# Shaping a minibinder against a bacterial toxin 24 domain-containing protein

The starting design is a helical minibinder of 79 residues. Its target is a bacterial toxin 24 domain-containing protein, and the sequence used here may be just one domain of it.

Target sequence: MKNSEYKALHDLPKKTKSTHLLCAANGQQANYDGFALLEPSNTFKVIQNRKGHRRTNCLSYMLFHHKSEKMIRIDLNGKPHEGVATPHVHIFDDQHQNGQHAIPLTNLVNYNCTDEIVTSLMEFLKYNNFEISDITIEQPLI

Starting binder: SEKEEILKMTKKAGVELTEERYEFLKKEPFRSYYDRLRNFYYYLKKKPGSEVLKESFKRFKKELKNVLKKVDKEIKKLQ

Modelled complex:
Amino acid sequence: MKNSEYKALHDLPKKTKSTHLLCAANGQQANYDGFALLEPSNTFKVIQNRKGHRRTNCLSYMLFHHKSEKMIRIDLNGKPHEGVATPHVHIFDDQHQNGQHAIPLTNLVNYNCTDEIVTSLMEFLKYNNFEISDITIEQPLI
Amino acid sequence: SEKEEILKMTKKAGVELTEERYEFLKKEPFRSYYDRLRNFYYYLKKKPGSEVLKESFKRFKKELKNVLKKVDKEIKKLQ
Repeated sequence: MKNSEYKALHDLPKKTKSTHLLCAANGQQANYDGFALLEPSNTFKVIQNRKGHRRTNCLSYMLFHHKSEKMIRIDLNGKPHEGVATPHVHIFDDQHQNGQHAIPLTNLVNYNCTDEIVTSLMEFLKYNNFEISDITIEQPLI
Repeated sequence: SEKEEILKMTKKAGVELTEERYEFLKKEPFRSYYDRLRNFYYYLKKKPGSEVLKESFKRFKKELKNVLKKVDKEIKKLQ
């Protein structure tokens, strides 16, 4: 999408449909539906992905607008992308080659780079302007 | 009060939100528009220079004017 469109969608205040979020089980993914508070027709989906090819501690986040429009991906661990080590960010706008260009996660000012599944999910929601004050995040038992 | 400030905000924006309209907007089936209006008040107060919020409010204003016509019909049923 155009950078101006990405910024507009990013800056919209958002809320998850549920205030109780369960993290993905190890090796799985979890989805969280959301919407823009001021324009509820703008819907969002957050994915916490714990699926790994070979290991263990695979953790990434994706934000979609209207189901299929990619906005941002954060890879907290895994392989480098074109020389950029994890943790890194893909922004799906025209200033970042529609997500082909990775930037270090440290370029996001004050972003907590933890790979802990509860804290990292909360950080991803906060960065993307979700209201978090009433959100409870729970780990799965396993 | 929050009510008085919301009424000022809508009047300044060219939407007449009388006290009767405000109270009816708080009821079903209009409640979602009331909640969005409160959210606009809160976010515009916090970020008054945000172009994203201003543009979103312009689109909402068109919706609100249409809903207030329906609110007026409900008010007339009680008179």

The binder meets the target with its third and fourth helices. From helix 3, Arg36, Phe40 and Tyr43 lie along a target loop running from Leu37 to Pro40, and Tyr43 also reaches the target's Pro13 and Glu131. From helix 4, Val52 and Leu53 cover the target's Ala8, Asp11, Leu12 and Pro13, while Ser56 and Arg59 engage its Glu39.

All structures and outcomes here come from a prediction model, so real binding may differ. Each mutant is built on the running best and compared with it, beginning with the starting design.

## Leu17Ile + Glu51Lys

Binder Leu17 lies in a loop and Glu51 in helix 4, and neither keeps contact with the target. What happens when the first becomes its isomer and the second reverses charge?

Result: Predicted affinity is essentially unchanged, and the starting design stays. The new residues also remain clear of the target, which probably explains the indifference. Binder Tyr43 loses touch with target Leu38, at no evident cost.

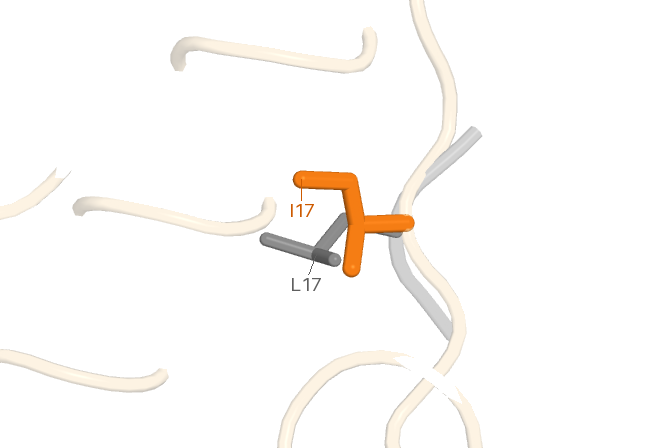
Leu17Ile has no target residue near enough to draw; in the close-ups, old side chains are gray, new ones orange and target residues blue. Dashes in these pictures mark polar contacts in a single prediction; the text counts only contacts that most of the models share.

## Arg36Ile

Binder Arg36 hydrogen-bonds to the backbone of target Leu38 and rests against Pro40. How does a shorter, purely hydrophobic side chain fare here?

Result: The mutant is far less likely to bind, by the model, and is dropped. It cannot be placed reliably on the target. Isoleucine has no side-chain hydrogen-bond donor, so this version of the binder may depend on its link to the loop backbone.

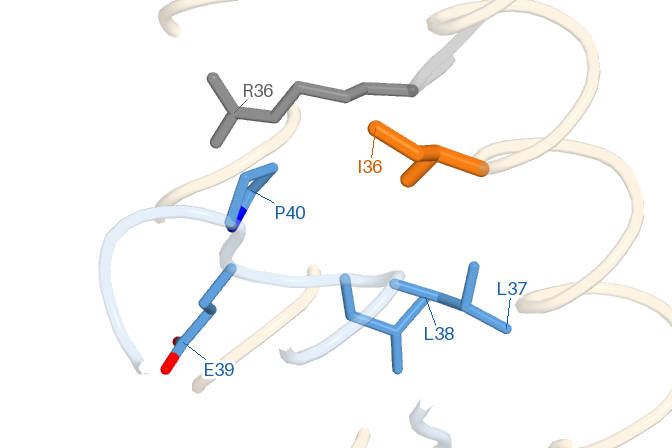
Arg36Ile beside target Leu37, Leu38, Glu39 and Pro40.

## Val52Trp + Ser56Thr

Binder Val52 nestles against target Ala8, Asp11 and Leu12, while Ser56 touches and hydrogen-bonds to Glu39. What does extra bulk at both positions do?

Result: Predicted affinity is lower, and neither mutation is kept. Trp52 reaches Asp11 and Leu12 but misses Ala8, and Thr56 touches Glu39 without the hydrogen bond. Binder Tyr43 also loses target Leu37, and binder Leu53 loses Pro13. The larger side chains may prop helix 4 away from the surface, though their separate effects are unknown.

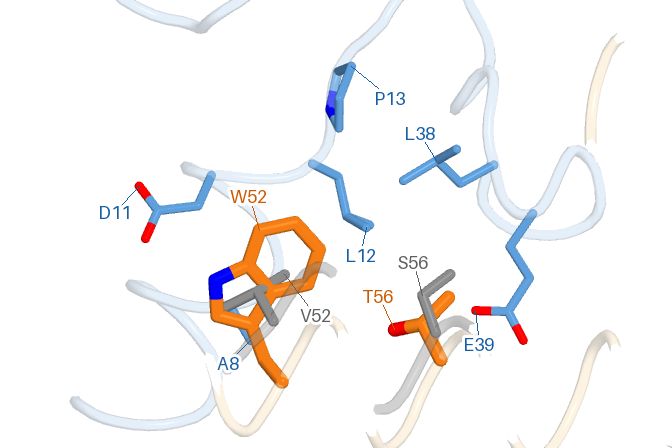
Val52Trp + Ser56Thr with target Ala8, Asp11, Leu12, Pro13, Leu38 and Glu39.

## Leu7Phe + Leu53Tyr

Binder Leu7, in helix 1, has no steady contact with the target, whereas Leu53 leans on its Pro13. How does the model judge aromatic rings at these sites?

Result: The pair is predicted to strengthen binding and becomes the running best. Tyr53 keeps Pro13 and adds target Leu38, although binder Tyr43 lets go of that leucine. Phe7 stays off the interface. A broad ring spanning two nonpolar target residues is a plausible explanation, but a contribution from Phe7 cannot be excluded.

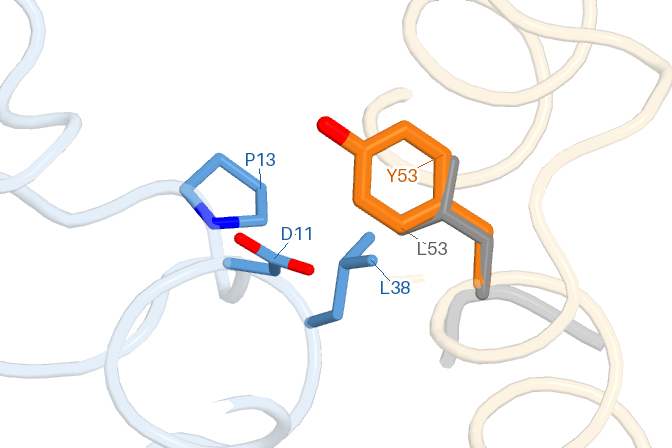
Leu53Tyr near target Asp11, Pro13 and Leu38.

## Tyr43Met

Binder Tyr43 sits against target Pro13 and Leu37 and forms a hydrogen bond with Glu131. What is the effect of a flexible methionine in its place?

Result: This mutation is predicted to be very harmful, so Tyr43 stays. The model finds no dependable arrangement for the complex. Methionine is hydrophobic but offers neither a flat ring nor a hydroxyl, and the site probably relies on one or both.

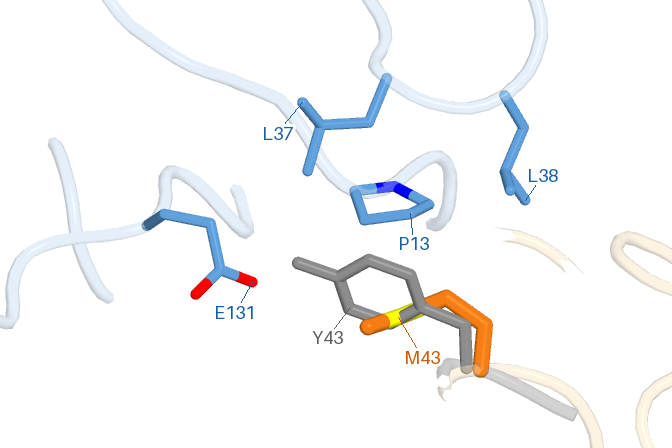
Tyr43Met among target Pro13, Leu37, Leu38 and Glu131.

## Tyr53Asn

Binder Tyr53 bridges target Pro13 and Leu38. What follows when it becomes a small, polar asparagine?

Result: Predicted affinity is much lower, and the tyrosine is retained. Asn53 touches Leu38 but not Pro13, and renewed contact between binder Tyr43 and target Leu38 does not compensate. Leucine and tyrosine both reached the proline, suggesting that position 53 needs enough nonpolar surface to cover it.

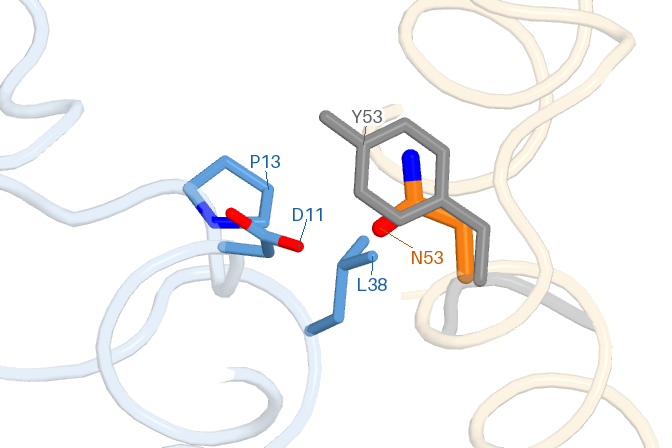
Tyr53Asn next to target Asp11, Pro13 and Leu38.

## Phe40Val + Tyr53Met

Binder Phe40 and Tyr53 both press against target Leu38, with Tyr53 also covering Pro13. How do nonaromatic hydrophobic residues compare?

Result: The calculation strongly disfavors the combination, which is set aside. The binder's position becomes uncertain, so no new contacts can be trusted. Removing both rings may leave Leu38 poorly enclosed, but either mutation could account for most of the loss.

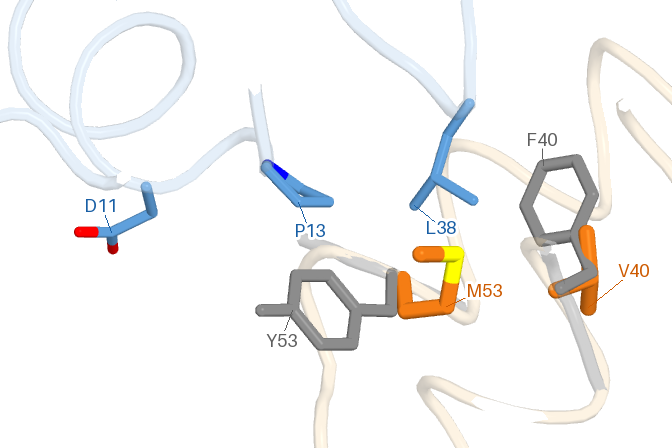
Phe40Val + Tyr53Met, laid onto the earlier design's pose, with target Asp11, Pro13 and Leu38.

## Lys46Leu + Arg59Ile

Binder Lys46, in helix 3, makes no lasting target contact, while Arg59 forms a salt bridge with target Glu39. What comes of trading both positive charges for hydrophobic side chains?

Result: The mutant is predicted to weaken binding sharply and is discarded. No convincing complex emerges. Since isoleucine cannot pair with a carboxylate, the missing salt bridge is the likelier cause, although Lys46Leu may share the blame.

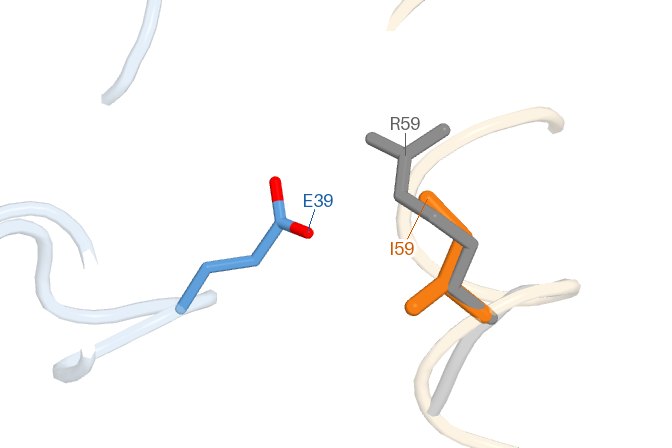
Arg59Ile, laid onto the earlier design's pose, with target Glu39.

## Phe40His

Binder Phe40 makes a nonpolar contact with target Leu38. What changes with a smaller ring that carries nitrogen atoms?

Result: Predicted affinity is higher, and His40 joins the running best. Histidine preserves the contact with Leu38 and adds a hydrogen bond to its backbone. Binder Tyr43 and Ser56 now touch that leucine too. Loops often leave backbone groups available, and a compact polar ring seems able to use one while letting its neighbors close in.

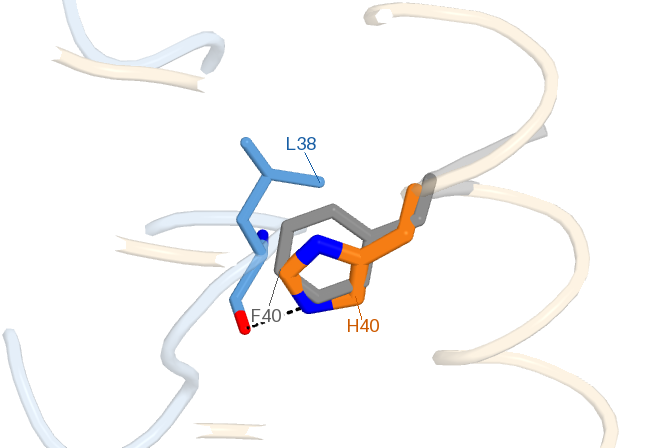
Phe40His against target Leu38.

## Tyr43Met + Val52Thr

Binder Tyr43 now contacts target Pro13, Leu37 and Leu38 and hydrogen-bonds to Glu131. Val52 still sits against Ala8, Asp11 and Leu12. How does methionine at 43 behave alongside threonine, a polar residue shaped like valine, at 52?

Result: By the model, binding is much less likely, and the running best stands. The binder again has no well-defined placement. Tyr43Met did this alone in an earlier design, so it may be sufficient here, and little can be concluded about Thr52.

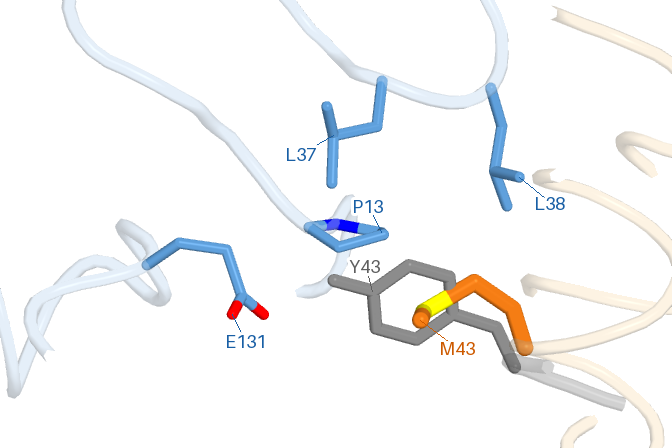
Tyr43Met with target Pro13, Leu37, Leu38 and Glu131.

## Arg36Ile

In the running best, binder Arg36 touches target Pro40 but no longer holds its hydrogen bond to the Leu38 backbone. What does isoleucine do in this setting?

Result: It is predicted to be very harmful and is not adopted. Ile36 maintains the Pro40 contact, so the contacts do not explain the drop. Losing that hydrogen bond therefore cannot be a general explanation for this mutation's effects.

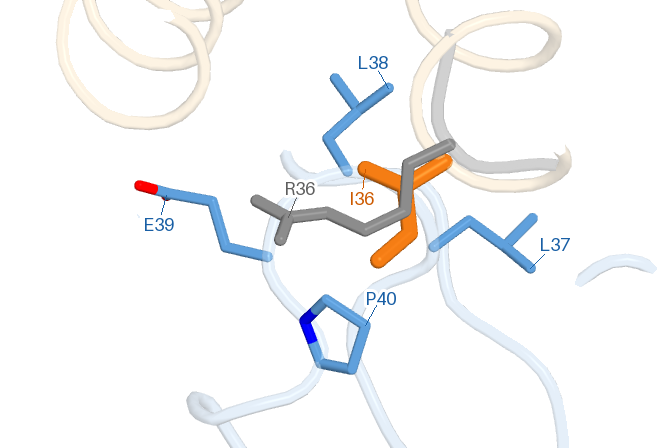
Arg36Ile along the target loop of Leu37, Leu38, Glu39 and Pro40.

## His40Tyr + Arg59Glu

Binder His40 touches target Leu38 and hydrogen-bonds to its backbone, and Arg59 pairs with target Glu39. How does the interface respond to a larger ring and a reversed charge?

Result: Predicted affinity falls steeply, and both mutations are rejected. The model cannot settle on a binding mode. Glu59 would put a negative charge beside Glu39, probably turning attraction into repulsion. Tyrosine may also be too long to reproduce histidine's hydrogen bond, but the two effects cannot be separated.

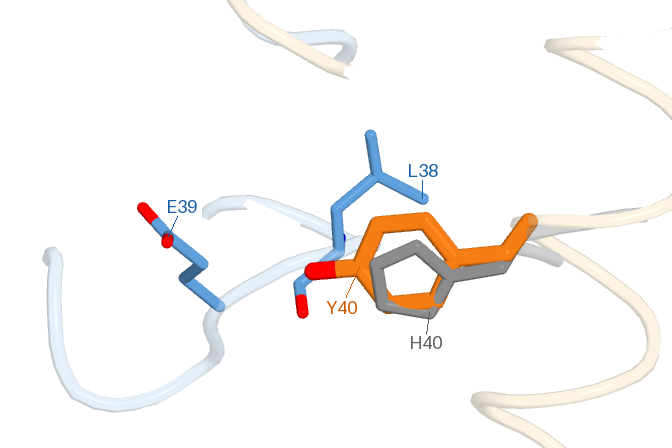
His40Tyr, laid onto the earlier design's pose, with target Leu38 and Glu39.

## Ala13Gly

Binder Ala13 lies in helix 1, with no steady target contact. Does removing its methyl group matter?

Result: The mutation is predicted to weaken binding greatly, so alanine stays. Gly13 makes no regular contact either, yet the binder shifts on the target. Glycine tends to destabilize helices, and it may disturb the scaffold that positions the binding face.

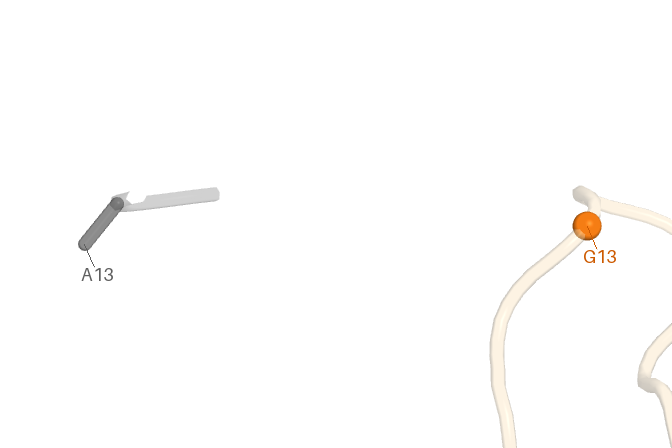
Ala13Gly, with the old binder laid onto the new pose and no target residue near enough to draw.

## Tyr53Asn + Arg59Lys

Binder Tyr53 covers target Pro13 and Leu38, while Arg59 makes the salt bridge to Glu39. What happens when asparagine at 53 accompanies a different positive residue at 59?

Result: This mutant is heavily disfavored by the calculation and goes no further. Its placement on the target is unreliable. Tyr53Asn was already very costly alone, so whether lysine can stand in for Arg59 remains open.

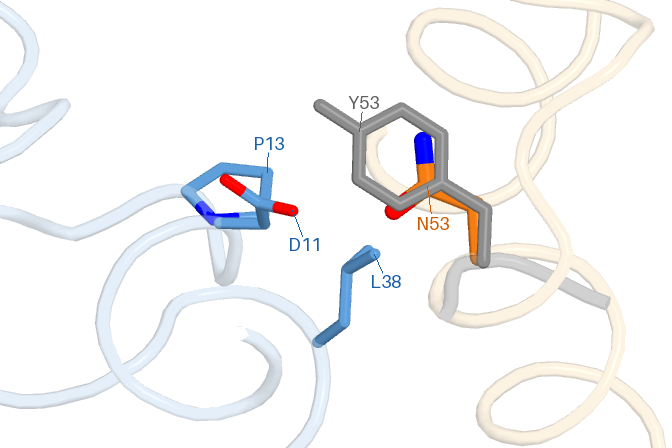
Tyr53Asn with target Asp11, Pro13 and Leu38.

## Arg36Ile + Lys61Met

Binder Arg36 rests on target Pro40, and Lys61, in helix 4, has no persistent target contact. How do isoleucine and methionine fare together?

Result: The combination is predicted to be helpful and becomes the running best. Ile36 retains Pro40, while Met61 stays off the interface. Arg36Ile alone was strongly disfavored in this same background, so Lys61Met makes the difference when Ile36 is present. The contacts do not show why. Methionine might alter packing within the binder, but it was not tested without Ile36.

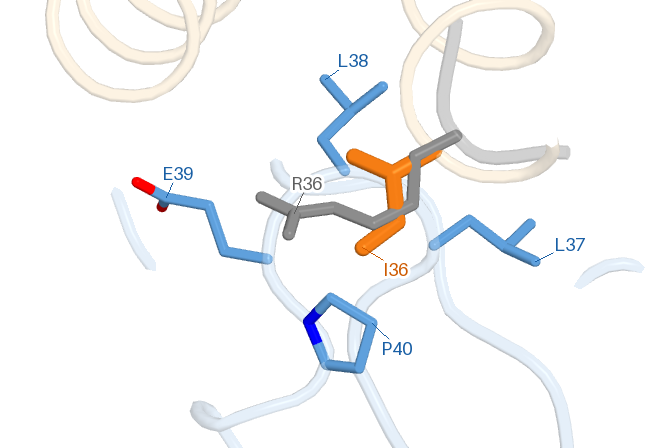
Arg36Ile facing target Leu37, Leu38, Glu39 and Pro40.

## Lys12Glu

Binder Lys12 sits in helix 1 and does not regularly touch the target. What does reversing its charge do?

Result: The swap is predicted to be harmless but brings no clear gain, so it is not carried forward. Glu12 also stays away from the target, which probably makes its charge unimportant to the interface.

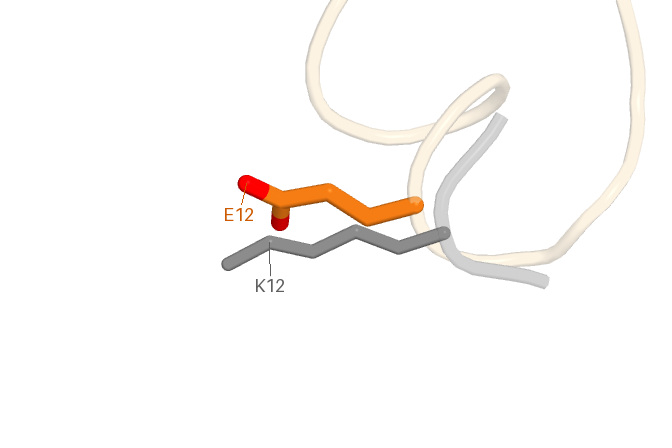
Lys12Glu, with no target residue near enough to draw.

## The final design

The best design overall is the Arg36Ile + Lys61Met mutant, which also inherits Leu7Phe + Leu53Tyr + Phe40His. Its predicted affinity is much higher than that of the starting design, and the model is confident in its interface.

Final binder: SEKEEIFKMTKKAGVELTEERYEFLKKEPFRSYYDILRNHYYYLKKKPGSEVYKESFKRFMKELKNVLKKVDKEIKKLQ

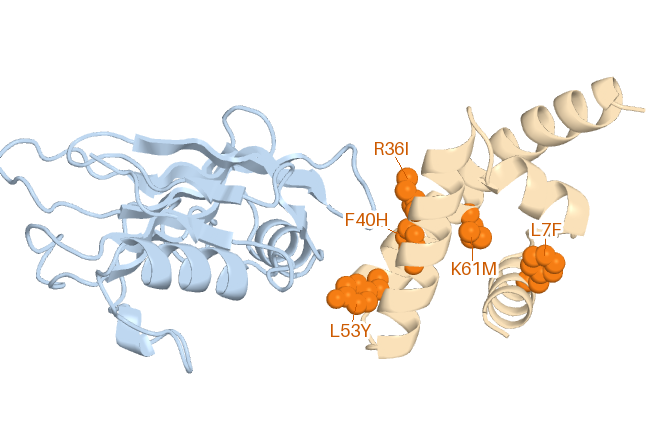
The whole final complex, with the target pale blue, the binder pale orange and side chains that differ from the start as orange spheres.

## What this target wants from a binder

The predictions favor rings gathered around the target's Pro13, Leu37 and Leu38. Binder position 43 is best served by tyrosine, which touches that whole patch and hydrogen-bonds to Glu131. Position 53 appears to need a sizable side chain with nonpolar surface, such as tyrosine spanning Pro13 and Leu38. At position 40, histidine is preferred to phenylalanine, although in the final model it touches Leu38 without its earlier hydrogen bond. The unmutated binder Asn39 now contacts target Leu37 and hydrogen-bonds to its backbone.

Along helix 4, the favored design keeps compact Val52 against target Ala8, Asp11 and Leu12, small Ser56 beside Leu38 and Glu39, and positive Arg59 paired with Glu39. These preferences are less certain, since none of the three was mutated alone. Ile36 covers target Pro40 but is favored only in the company of Met61.

The calculations argue against methionine at binder position 43, asparagine at 53, added bulk at 52 and 56 together, and probably removing the positive charge at 59. They also disfavor glycine at 13, so even a helix away from the interface needs care.